Editing a nanobody against a thioredoxin family protein

The starting design is a 120-residue nanobody that rests its CDR2 and CDR3 loops, with a little of CDR1 and the framework, against a thioredoxin family protein from Eubacteriales. Every structure and binding outcome here is computed, not measured.

Target sequence: MKLFGLFEKKKEEKEENREERKDNISNEAKSNLEKILILGSGCDKCIELEKITKIAISDLGLDLKVQHIEDFKEIMTYGVMATPGLVINNKVVSSGRKLSLEEVKKFLEEAYKK

Starting nanobody: QVQLVETGGGLVQAGGSLRLSCAASGNGFSELVLGWFRQAPGKQRELVAAISPKGETYYADSVKGRFTISRDNTKGSVYLQMNSLKPEDTAVYYCAAFDWESDDGNEEYWGRGTQVTVSS

Residues are numbered sequentially along each chain, without an antibody scheme. The nanobody's V33, A50, S52 and E56 gather around target F72, its Y58 lies against target M76, and its F37 and F98 meet target M81. In CDR3, W100 spans all three of these hydrophobic residues, and the stretch after it hydrogen-bonds to target S41 and K45. Each step makes one edit to the running best, which at first is this nanobody.

What does N106F do in CDR3, where the asparagine leans on target A82? Predicted binding is unchanged. The phenylalanine lies against target G96 instead, apparently an even trade.

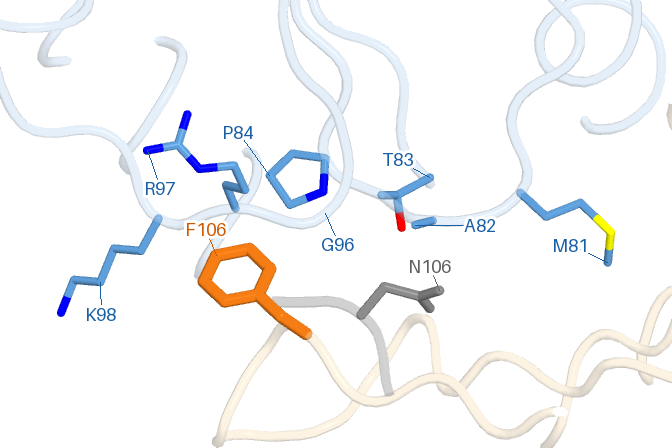
N106F beside target M81 to P84 and G96 to K98, with the old side chain in gray, the new one in orange and target residues in blue. Each close-up shows one of several predicted models, with close polar atoms joined by dashes; only those that persist from model to model count as bonds in the text.

How does E56S fare, replacing a CDR2 glutamate that touches target F72 and sits near the like charge of target D71? It scores level with the start. The pose shifts and serine keeps the F72 contact, so the charge repulsion probably costs little.

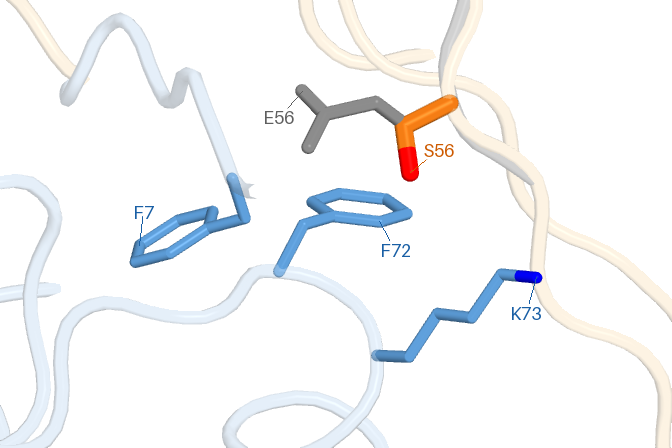
E56S with target F7, F72 and K73, the old binder laid onto the new pose.

What about Y58M, at the CDR2 tyrosine resting on target M76? The prediction is about the same. Methionine touches target M76 and T77, suggesting that another sizeable hydrophobic side chain can stand in for the ring.

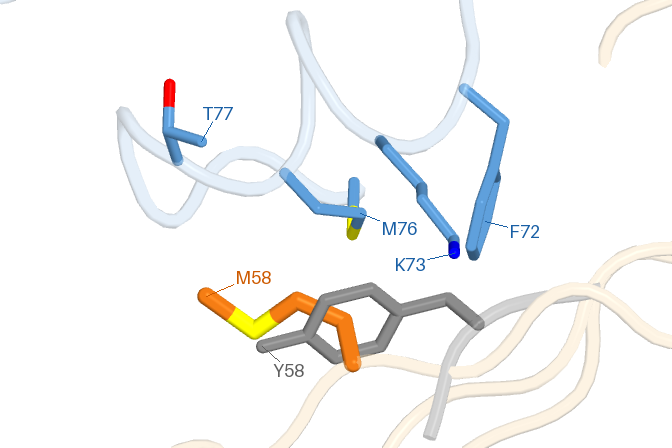
Y58M with target F72, K73, M76 and T77.

What follows from I51F, which enlarges a CDR2 residue that only grazes target F72? It comes out neither ahead nor behind. The ring likewise hardly reaches F72, and a hydrogen bond from the nanobody's S102 backbone to target K45 disappears at no evident cost.

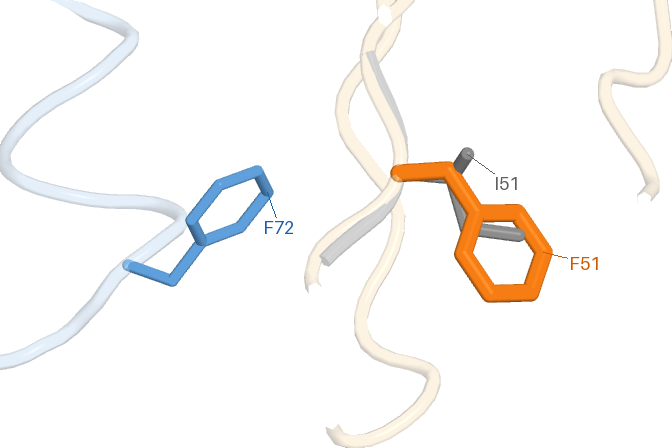
I51F with target F72, the old binder laid onto the new pose.

Where does Y58D lead, putting aspartate in place of the tyrosine on target M76? This is a far poorer predicted binder. No reliable pose emerges, so there are no new contacts to read. A short, charged side chain is probably ill suited to covering a methionine.

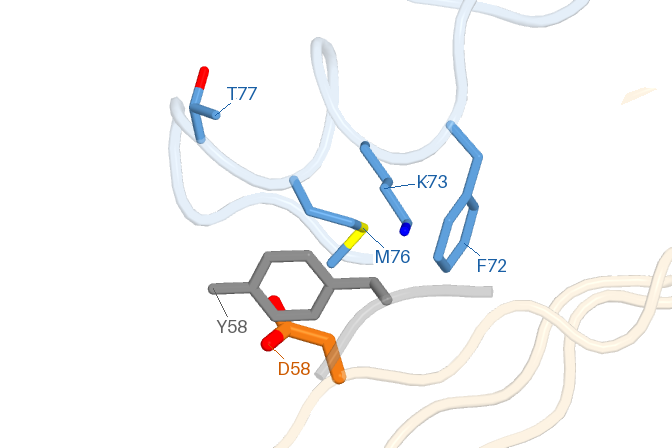
Y58D with target F72, K73, M76 and T77.

And N106A, which trims the asparagine lying on target A82? Predicted binding holds steady. Alanine just brushes target K45, A82, T83 and G96. With large and small replacements both tolerated, this side chain seems to contribute little.

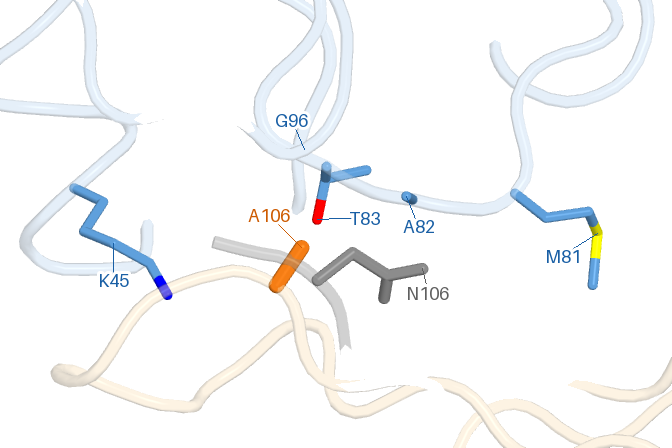
N106A with target K45, M81, A82, T83 and G96.

What happens with T57I, at a CDR2 threonine in only faint contact with target F72? It scores above the start and becomes the running best. Isoleucine itself merely skims target F72 and K73, but the nanobody's framework L47 now settles against target M76. The benefit may therefore be indirect, through how the neighboring surface sits.

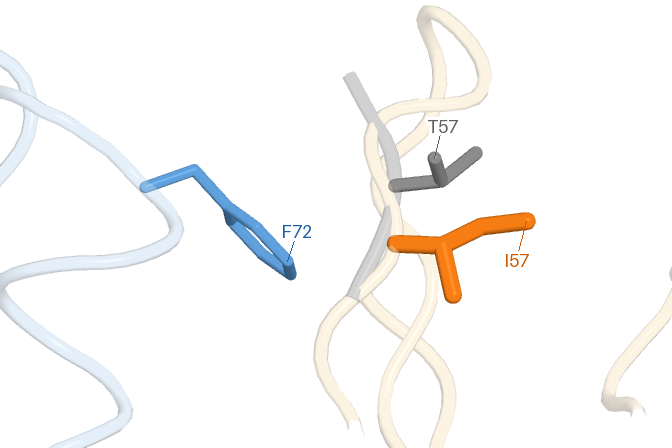
T57I with target F72.

With T57I carried forward, what does L34F do at a CDR1 leucine that scarcely meets target M81? The variant ties with the running best in the prediction. Phenylalanine engages M81 no further, and nanobody W100 loses a contact with target S41. This position usually faces a nanobody's core, which may explain why extra bulk adds nothing.

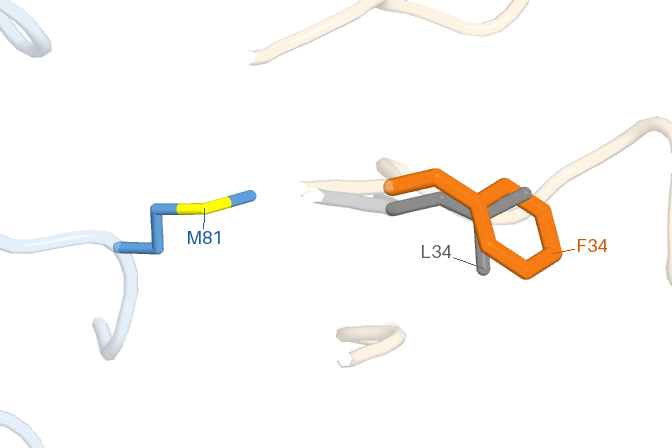
L34F with target M81.

How about I51L, which reshapes the isoleucine at the fringe of target F72? Expected affinity stays about the same. Leucine remains marginal to the interface. Nanobody N106 gains packing and a hydrogen bond with target T83, but these bring no visible benefit.

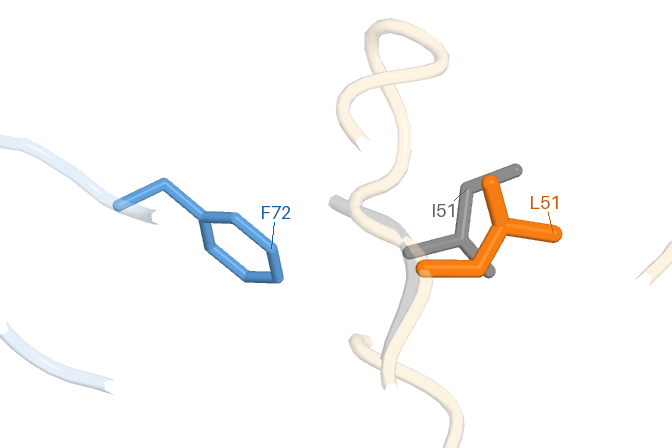
I51L with target F72.

What comes of S102F, at a CDR3 serine whose backbone hydrogen-bonds to target K45? Predicted binding is unchanged. The ring finds no lasting partner, the bond goes, and nanobody W100 leaves target S41. As with I51F, this particular bond appears dispensable.

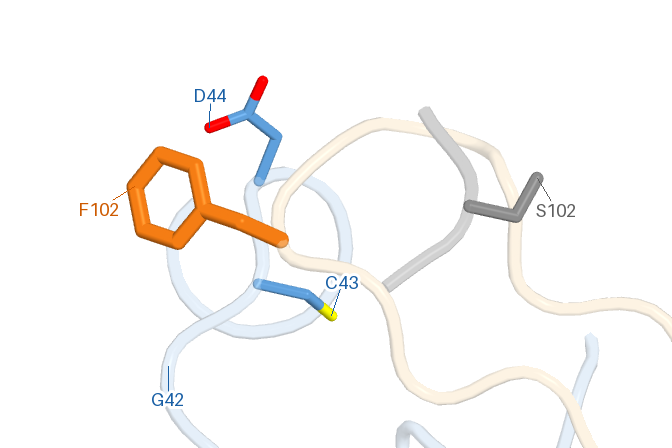
S102F with target G42, C43 and D44, the old binder laid onto the new pose.

What is the effect of W100L? In the running best, this tryptophan touches target S41, F72, I75, M76 and T83 and hydrogen-bonds to the backbone of target M81. The edit comes out ahead in the prediction and is kept alongside T57I.

In a shifted pose, leucine nestles among target F72, M76, M81, A82 and T83. Its backbone makes two hydrogen bonds with T83, one of them to that residue's own backbone. Nanobody F98 now reaches target M76, and target M81 exchanges the nanobody's V33, L47 and A50 for E108 and W110. The smaller side chain plausibly lets the CDR3 main chain approach the target loop while still covering the hydrophobic patch.

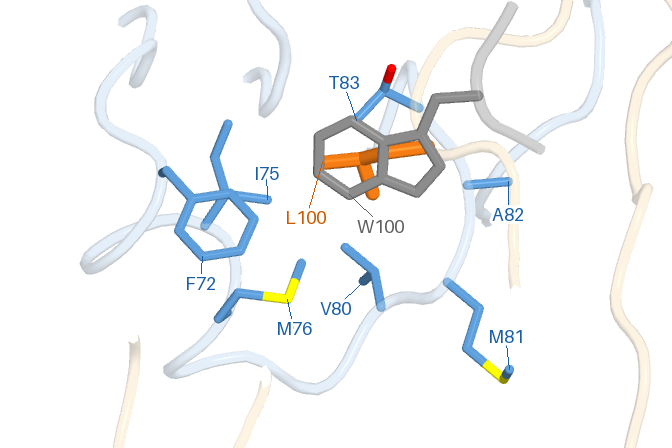
W100L with target F72, I75, M76 and V80 to T83, the old binder laid onto the new pose.

How does this design respond to F98A, which removes a CDR3 ring lying on target M76 and M81? It scores about level, and the running best stays. The pose moves, alanine touches target M81 and A82, and nanobody L100 loses target F72, M76 and M81. New contacts may compensate: nanobody V33 and L47 pick up M81, and L47 also reaches target G79.

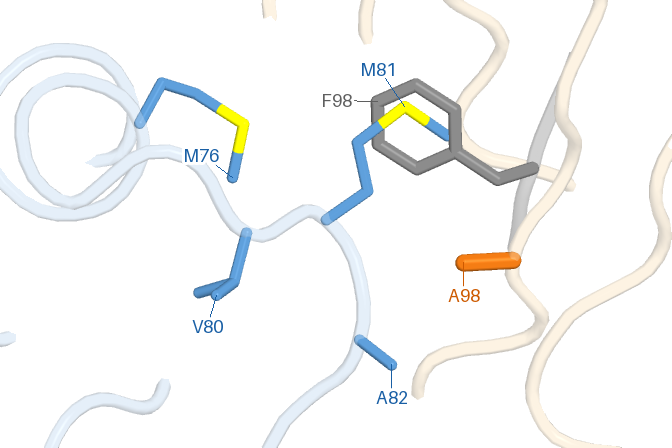
F98A with target M76, V80, M81 and A82.

What does E108R bring, reversing the charge of a CDR3 residue that lies against target M81? Predicted binding is improved, and the edit joins T57I and W100L. Arginine keeps the M81 contact, while nanobody L47 meets target G79 and nanobody D104 forms a backbone-to-backbone hydrogen bond with target G96. The arginine shows no salt bridge to the target, so the gain may come from a better-seated CDR3.

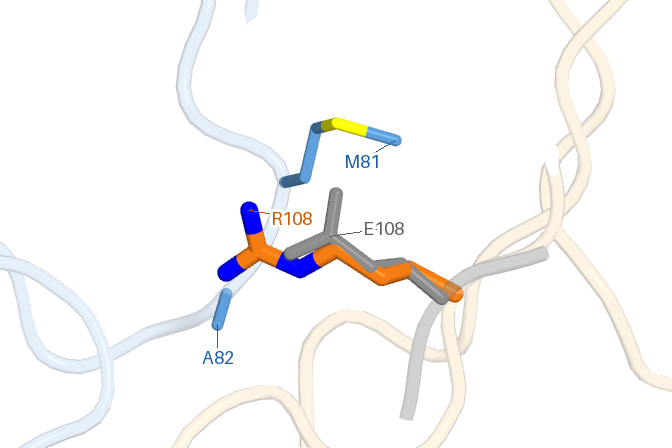
E108R with target M81 and A82.

Where does F98L leave the new running best, with leucine replacing the ring on target M76 and M81? It is expected to reduce affinity sharply. The pose shifts, leucine touches only target A82, and nanobody L100 comes away from target F72, M81 and A82. The phenylalanine seems to help position L100, a job that hydrophobicity alone does not do.

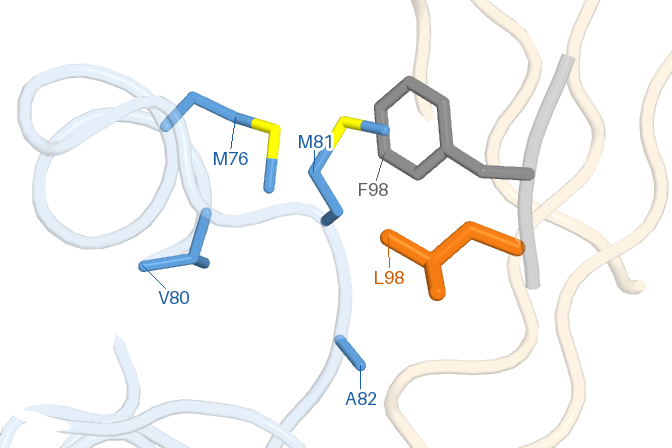
F98L with target M76, V80, M81 and A82.

What does F98A do now that R108 is present, again taking the ring off target M76 and M81? This time it comes out behind in the prediction, though by less than F98L. In a shifted pose, alanine and the nanobody's V33, L47 and A96 touch target M81, while L100 again loses target F72, M76 and M81. Alanine may leave room for a partial repacking that leucine does not. The contacts don't clearly explain why the same edit was neutral before.

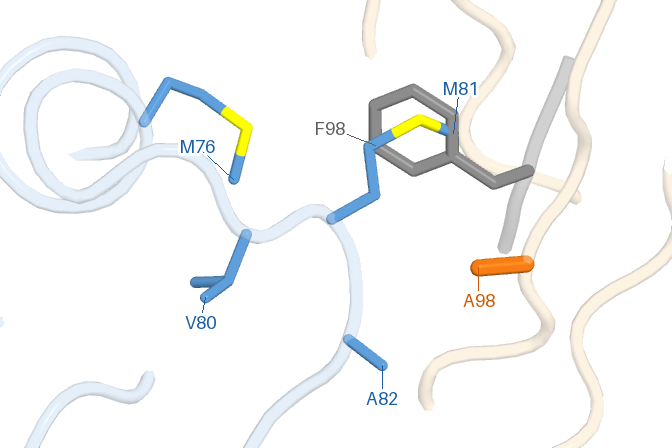
F98A with target M76, V80, M81 and A82.

And what of Y58N, at a tyrosine that now spans target K73, M76 and T77? It scores far below the running best and yields no dependable pose. Asparagine is uncharged, so charge alone is unlikely to explain the earlier aspartate result. Since methionine was tolerated, the likelier need is for nonpolar bulk over M76.

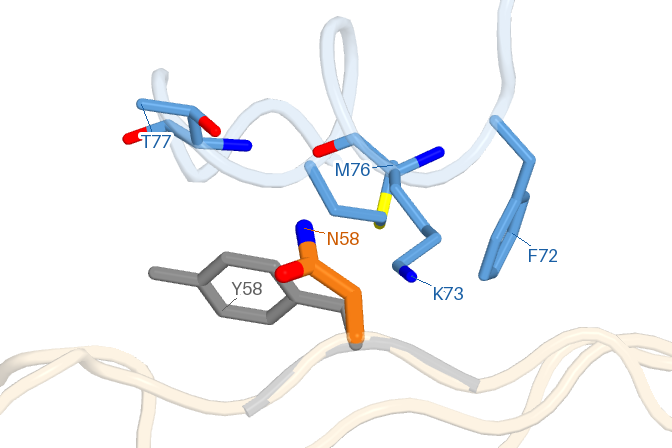
Y58N with target F72, K73, M76 and T77, the variant laid onto the earlier design's pose.

The best design overall is T57I+W100L+E108R. It is a far better predicted binder than the start, although its modelled interface carries only moderate confidence.

Final nanobody: QVQLVETGGGLVQAGGSLRLSCAASGNGFSELVLGWFRQAPGKQRELVAAISPKGEIYYADSVKGRFTISRDNTKGSVYLQMNSLKPEDTAVYYCAAFDLESDDGNERYWGRGTQVTVSS

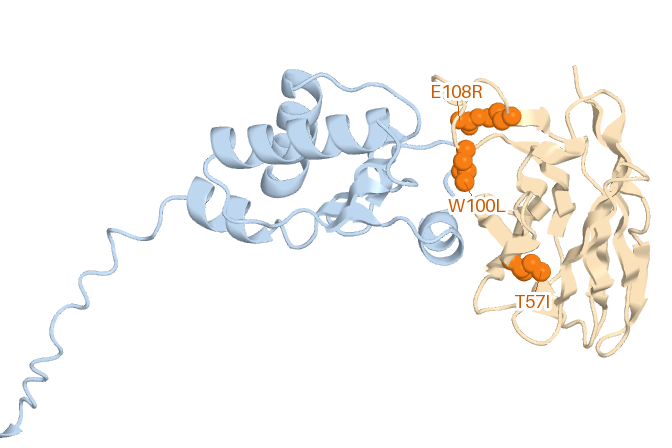
The whole final complex, with the target in pale blue, the binder in pale orange and the side chains of T57I+W100L+E108R as orange spheres.

The predictions favor a binder that covers the target's hydrophobic F72, M76 and M81 with well-fitted side chains. On the nanobody, that means leucine over tryptophan at 100, phenylalanine at 98, and a large, mostly nonpolar residue such as tyrosine at 58, supported by framework F37, L47 and W110. Isoleucine at 57 and arginine at 108 are also favored, probably for indirect reasons. Polar contacts complete the modelled site: the backbones of nanobody L100 and D104 bond to target T83 and G96 respectively, E101 bonds to target S41 and K45, and D103 forms a salt bridge with that lysine.

The predictions argue against short polar residues at nanobody position 58, and against shrinking F98 once R108 is in place. The edits tried at 34, 51, 56, 102 and 106 make little difference, so adding bulk at the margins looks less useful than fitting the central patch closely.